# Mutating a helical minibinder against PyrR

The binder covers a patch of the bacterial bifunctional protein PyrR made of a short strand, loops bearing aromatic and leucine side chains, and a helix with two aspartates. The patch thus offers both nonpolar surface and negative charge.

Target sequence: MEKIIIDAEQFQRTISRISHQIIEKHSSLDNLVLVGIKRRGAEIAEMLQSRIAELAQTELPLMALDITFYRDDLHLDHQDPVYTGVESQIDITGKNVILIDDVLFTGRTIRAALDALLDFGRATRIELVILVDRGHRELPIRADYVGKNIPTARTEQVQVRTQFYDGMNQVVLIRAKDE

Starting binder, 76 residues: PPPTAEELAQQLAELERELRRAAETADPELRELFETAAELVEQLIAAGKDARIARRALRRYQRVYRYLRREQRRRR

The predicted pose of the binder on its target:
Amino acid sequence: MEKIIIDAEQFQRTISRISHQIIEKHSSLDNLVLVGIKRRGAEIAEMLQSRIAELAQTELPLMALDITFYRDDLHLDHQDPVYTGVESQIDITGKNVILIDDVLFTGRTIRAALDALLDFGRATRIELVILVDRGHRELPIRADYVGKNIPTARTEQVQVRTQFYDGMNQVVLIRAKDE
Amino acid sequence: PPPTAEELAQQLAELERELRRAAETADPELRELFETAAELVEQLIAAGKDARIARRALRRYQRVYRYLRREQRRRR
């Protein structure tokens, strides 16, 4: 059974709130770089970039990060491969990186992303944006900006849907007993 | 003596060529992975001049190359 826990309007308000938080936390936006983890993290990063441009008249640099080869389990059979690579590169040395992903579960995706970022330079600071923190961390990794904290059972699935990949923006909870 | 950043960049460039060559004979799924790896190596060459970063990247993508080659042989 599927339950909507963030609808499209709530999704947009959440993006707006996080955008305001980022602007408020930084005395200057000149040194910020948005880095979205492919696939849906990169789309969320684009939404943040657009909203920050509206609010602060500043278009932040944005890089999509492919972590395919940085995962610790490197098994490829049942994952959607990411084939486009990073079309633009950004030297992150000396920058404040804002890393963006859709769901924080065990933390293993974020560990892989931090590893991948080391190959693009030495950032001064890395902050983390997570749209949904569902609990069950296995690593000491916490977001600096959270859209919503949704405690879940391990048997439940949290699915973030985005306009480009899914045709709408929403977050749903899926229970294991549903077929 | 330890290799310079320029020497490591040359080794990365050779690895990129090997990845692209392997892609030419791989099935479509593996071809995409070989090509993605090659593109990522190319971007890392362009981004970095630090020998430490370059050596880290070389070690990782040599491991990726060996893994994909094993997968290619397993599928024959």

All structures and binding outcomes here come from computational prediction, not from measurement.

## L44R

Relative to the starting design, L44R is predicted to favor complex formation. The original leucine, on binder helix 2, rests against target D119 and F120. Arginine keeps both contacts and adds a salt bridge to D119 and a hydrogen bond to target Y70. It probably suits this spot because its long stem can pack like leucine while its charged tip pairs with the aspartate. This mutant becomes the running best.

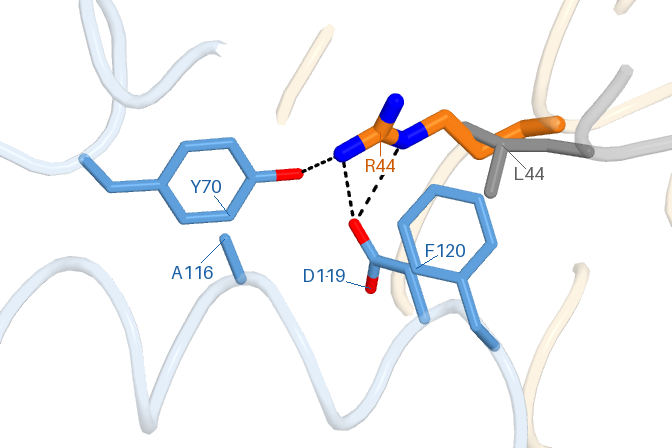
L44R beside target Y70, A116, D119 and F120, with the old side chain gray, the new one orange and target residues blue. Throughout, dashed lines are the polar contacts of just the one model drawn; the text counts only contacts that most of the models share.

## R56V and R60G

With R56V and R60G, the binder is expected to grip the target far worse. Both arginines sit on helix 3 and form salt bridges with target D115. R56 also pairs with target D119, while R60 hydrogen-bonds to the backbone of target F69. The mutant cannot be placed reliably on the target. Lost charge pairing is a plausible cause, and glycine may also weaken the helix, but the two mutations' effects cannot be separated. Neither is kept.

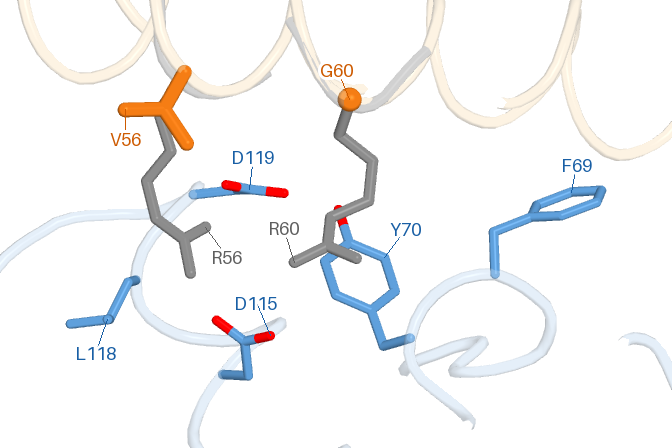
R56V and R60G laid onto the earlier design's pose, near target F69, Y70, D115, L118 and D119.

## L33F

After L33F, the binder is predicted to bind more loosely. L33, on helix 2, lies against target L76, whereas the phenylalanine mutant has no well-defined placement. Both side chains are hydrophobic, so the trouble may be the ring's size or shape. L33 stays.

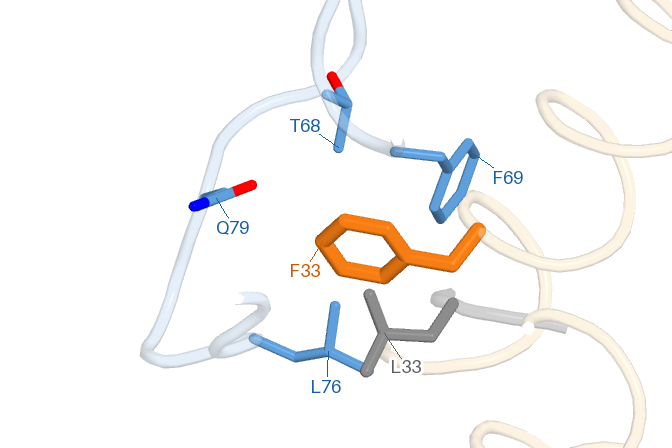
L33F near target T68, F69, L76 and Q79.

## K49V

Computed binding strength for the K49V mutant is far lower than for the running best. K49 sits in a binder loop and makes no consistent contact with the target, and the mutant's binding mode is uncertain, so contacts do not explain the drop. Perhaps a β-branched valine fits the loop's backbone poorly. The mutation is dropped.

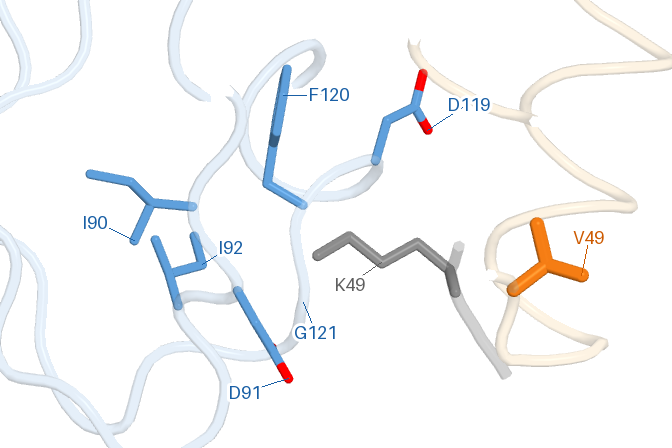
K49V with target I90, D91, I92, D119, F120 and G121.

## K49M and R56M

As for K49M with R56M, this binder is modelled as binding the target far more loosely. Methionine is long and flexible but uncharged, so it cannot replace the salt bridges from R56 to target D115 and D119. No dependable complex emerges. Since changing binder position 49 alone can also be costly, the loss cannot be assigned to R56M. Both original residues remain.

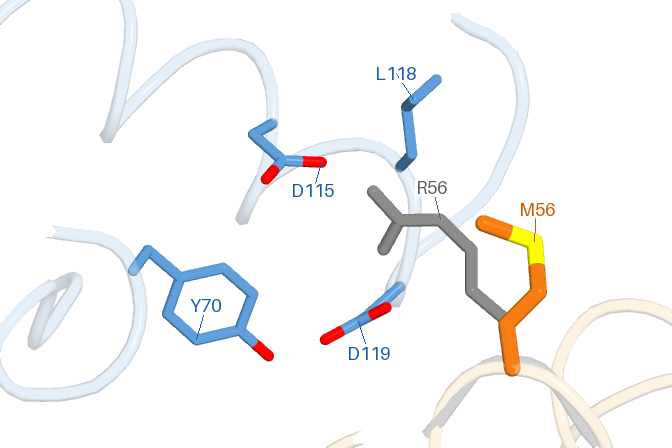
R56M laid onto the earlier design's pose, near target Y70, D115, L118 and D119.

## L40N and Y67F

With L40N and Y67F, the predicted complex seems more tightly bound. On helix 2, L40 touches target D66 and F69. Asparagine gives up the F69 contact but hydrogen-bonds to D66, and binder Q43 gains a hydrogen bond to the backbone of target A64. On helix 3, residue 67 leans on target L74 with or without its hydroxyl.

An amide is plausibly a better neighbor for aspartate than leucine is, though neither mutation is tested alone. Both join L44R in the running best.

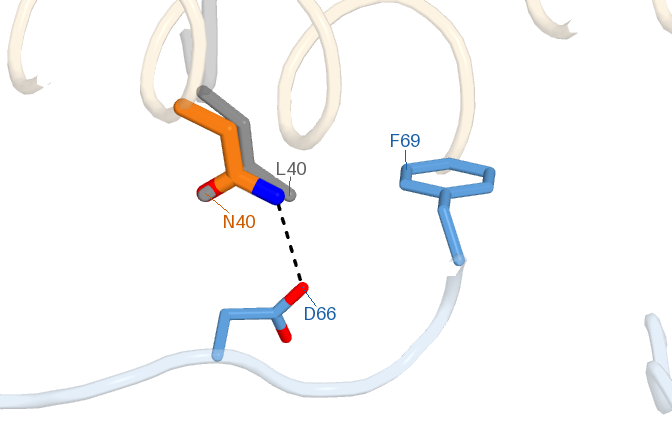
L40N beside target D66 and F69.

## R60K

Relative to the running best, R60K seems to leave predicted complex formation about unchanged. Lysine preserves the hydrogen bond to the target F69 backbone and the contact with target Y70. It loses the salt bridge to target D115 but adds packing against F69. Either these changes offset each other or that salt bridge contributes little. The running best keeps R60.

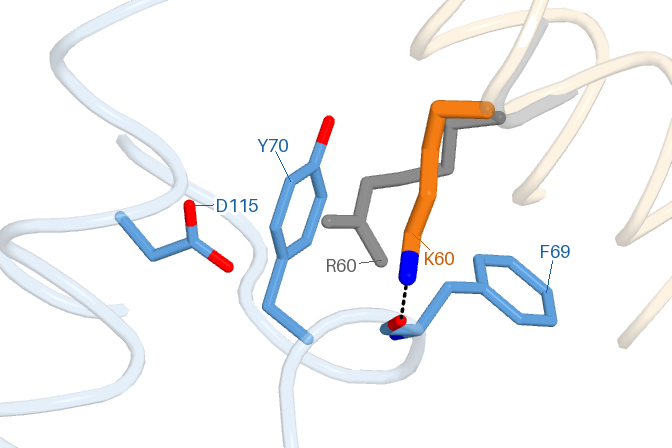
R60K near target F69, Y70 and D115.

## R44K

With R44K, the binder is predicted to grip the target far worse. R44 links target Y70, D119 and F120, while the lysine mutant settles into no trustworthy arrangement. Positive charge alone appears insufficient here. Arginine's longer reach and broad guanidinium group may be what lets it engage Y70 and D119 together. R44 is retained.

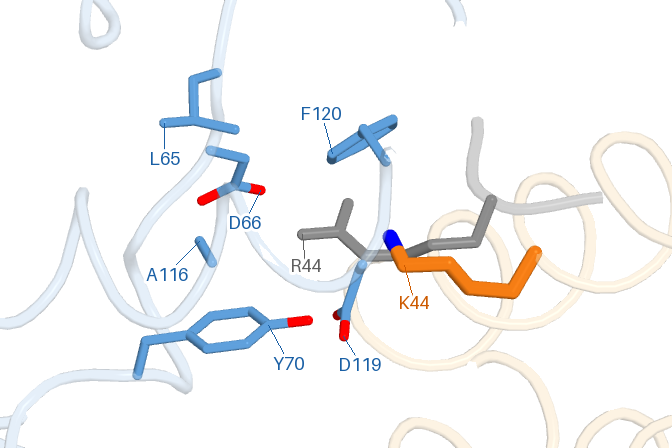
R44K among target L65, D66, Y70, A116, D119 and F120.

## R44Y

After R44Y, the binder is expected to bind much more loosely, and its position on the target is unresolved. Tyrosine could in principle pack against target F120 and donate a hydrogen bond, but it cannot reproduce the salt bridge to target D119, and its rigid ring may fit badly. It is not carried forward.

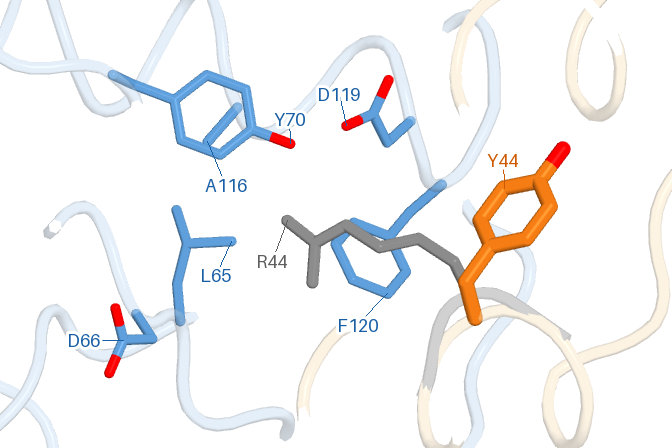
R44Y among target L65, D66, Y70, A116, D119 and F120.

## R44A and Y61L

Modelled binding strength for the mutant with R44A and Y61L is far below that of the running best. Alanine removes the arginine's charge and reach. On helix 3, Y61 nestles against target F69 and Y70 and hydrogen-bonds to Y70, a bond that leucine's side chain cannot make. The mutant's structure is too uncertain to show which contacts survive, and either mutation could be responsible. Both are set aside.

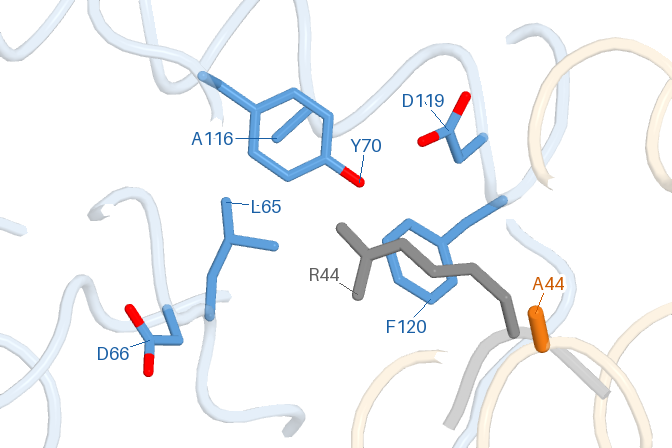
R44A among target L65, D66, Y70, A116, D119 and F120.

## R44A

As for R44A alone, the binder is predicted to bind far more loosely, again without a reliable docking geometry. A methyl group is presumably too short to replace the arginine's contacts with target Y70, D119 and F120. R44A is therefore enough to cause a large loss, which leaves the effect of Y61L unknown. The running best is unchanged.

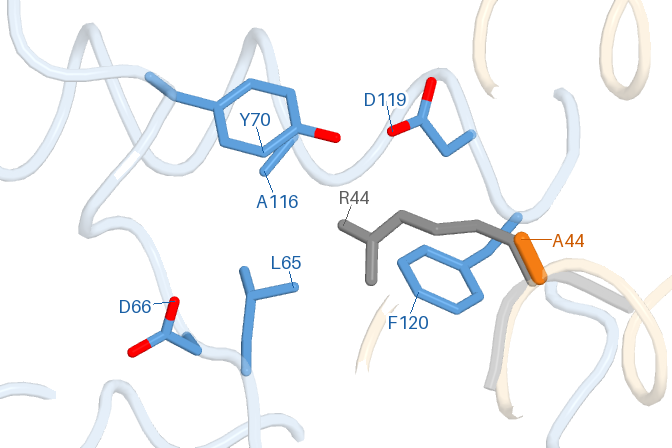
R44A laid onto the earlier design's pose, near target Y70, A116, D119 and F120.

## E32R

With E32R, the computed complex seems more tightly bound. E32, on helix 2, only grazes target R39, Q79 and D80. Arginine lies against Q79 and hydrogen-bonds to the D80 backbone. The gain may come from a longer side chain that, unlike glutamate, readily donates hydrogen bonds. E32R enters the running best.

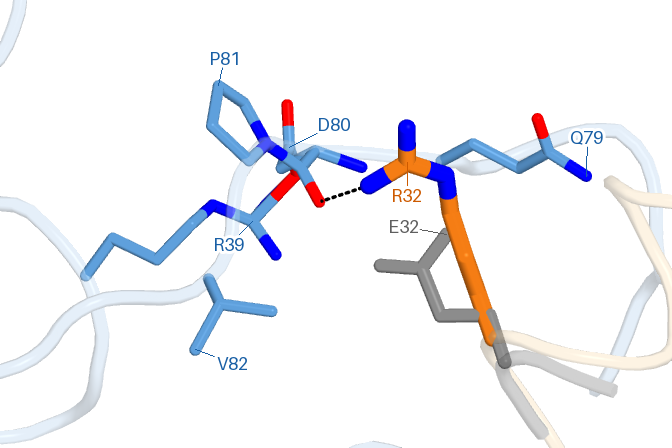
E32R near target R39, Q79, D80, P81 and V82.

## L33A

Relative to the running best, L33A is predicted to strongly disfavor complex formation. In this background L33 touches both target F69 and L76, and the alanine mutant finds no convincing fit. Taken with L33F, this suggests that the site needs a medium-sized hydrophobic side chain, with alanine too small and phenylalanine too bulky or flat. Leucine stays.

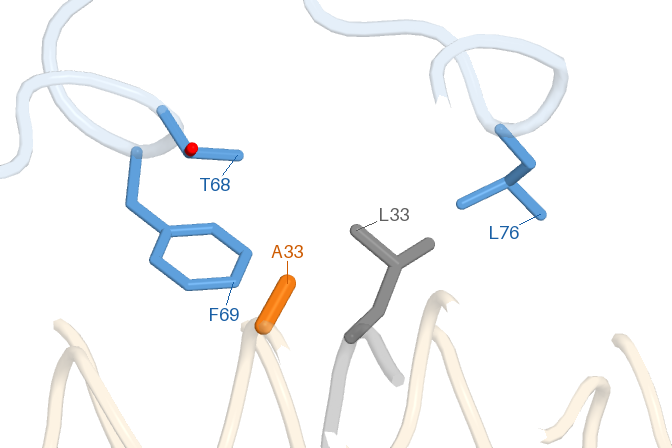
L33A laid onto the earlier design's pose, near target T68, F69 and L76.

## N40Y

With N40Y, the modelled binder grips the target far worse. Tyrosine still hydrogen-bonds to target D66 and even adds contact with target F69, but the binder shifts. Binder R32 loses its packing against target Q79, binder L33 parts from F69, and binder Q43 loses its hydrogen bond to target A64. The large ring probably makes its own contacts at the expense of the wider interface. N40 is kept.

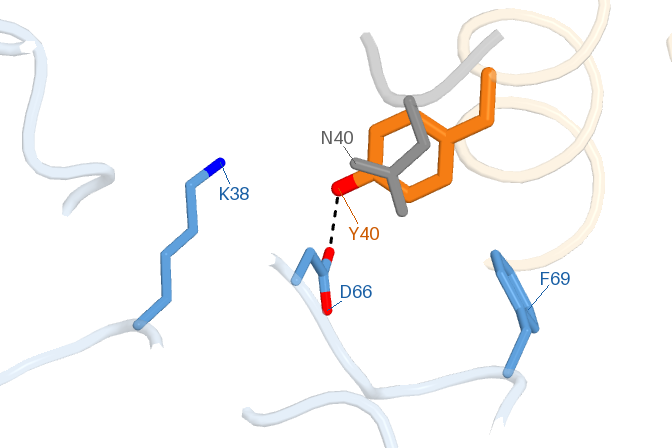
N40Y near target K38, D66 and F69.

## E29P

After E29P, the binder is predicted to bind tighter. E29, near the start of helix 2, touches target L76 and makes a backbone hydrogen bond to target Q79. Proline has no lasting target contact, but binder F67 now reaches L76. The benefit is therefore probably indirect. Proline may stiffen the start of the helix, and it removes a negative charge that lies near target D77 in the starting design. E29P is carried forward.

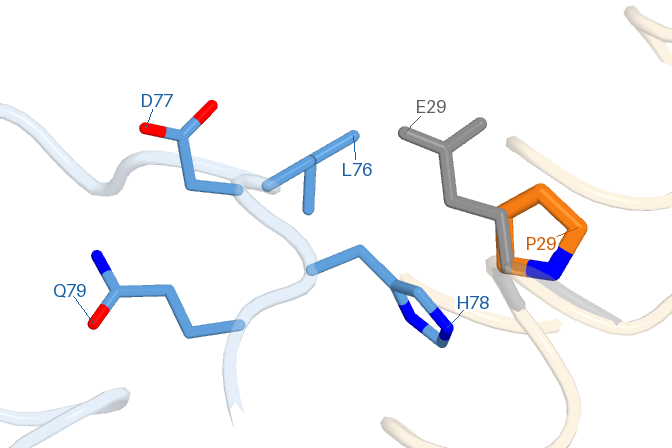
E29P near target L76, D77, H78 and Q79.

## The overall best: E29P, E32R, L40N, L44R and Y67F

This combination ranks far above the starting design in predicted binding, and its interface is modelled with confidence.

Final binder sequence: PPPTAEELAQQLAELERELRRAAETADPPLRRLFETAAENVEQRIAAGKDARIARRALRRYQRVYRFLRREQRRRR

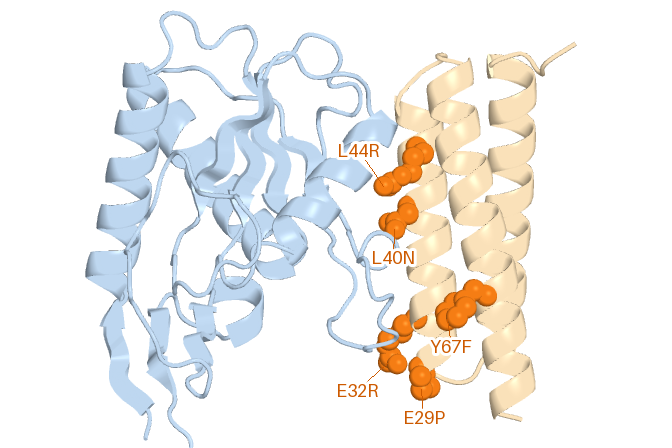
The whole final complex, with the target pale blue, the binder pale orange and side chains that differ from the start as orange spheres.

## What PyrR wants from a binder

The predictions favor positive side chains facing target D115 and D119. The clearest preference is arginine at binder position 44, which outranks leucine, lysine, tyrosine and alanine. Binder R56 pairs with both aspartates and looks important, though it is only changed alongside other residues. Position 60 accepts arginine or lysine.

Against target F69, Y70, L74 and L76, the models favor fitted nonpolar packing, with leucine at binder position 33 supported by Y61, V64 and F67. A small hydrogen-bonding asparagine at position 40, facing target D66, does well in combination with F67. At the binder's edge, arginine at 32 and proline at 29 are preferred to glutamate, although neither is among the final complex's steady contacts.

The predictions argue against large rings at binder positions 33 and 40, shrinking L33 to alanine, replacing R44, or removing R56 and R60 together. They also disfavor valine at loop position 49, a reminder that a residue without steady target contacts is not necessarily free to change.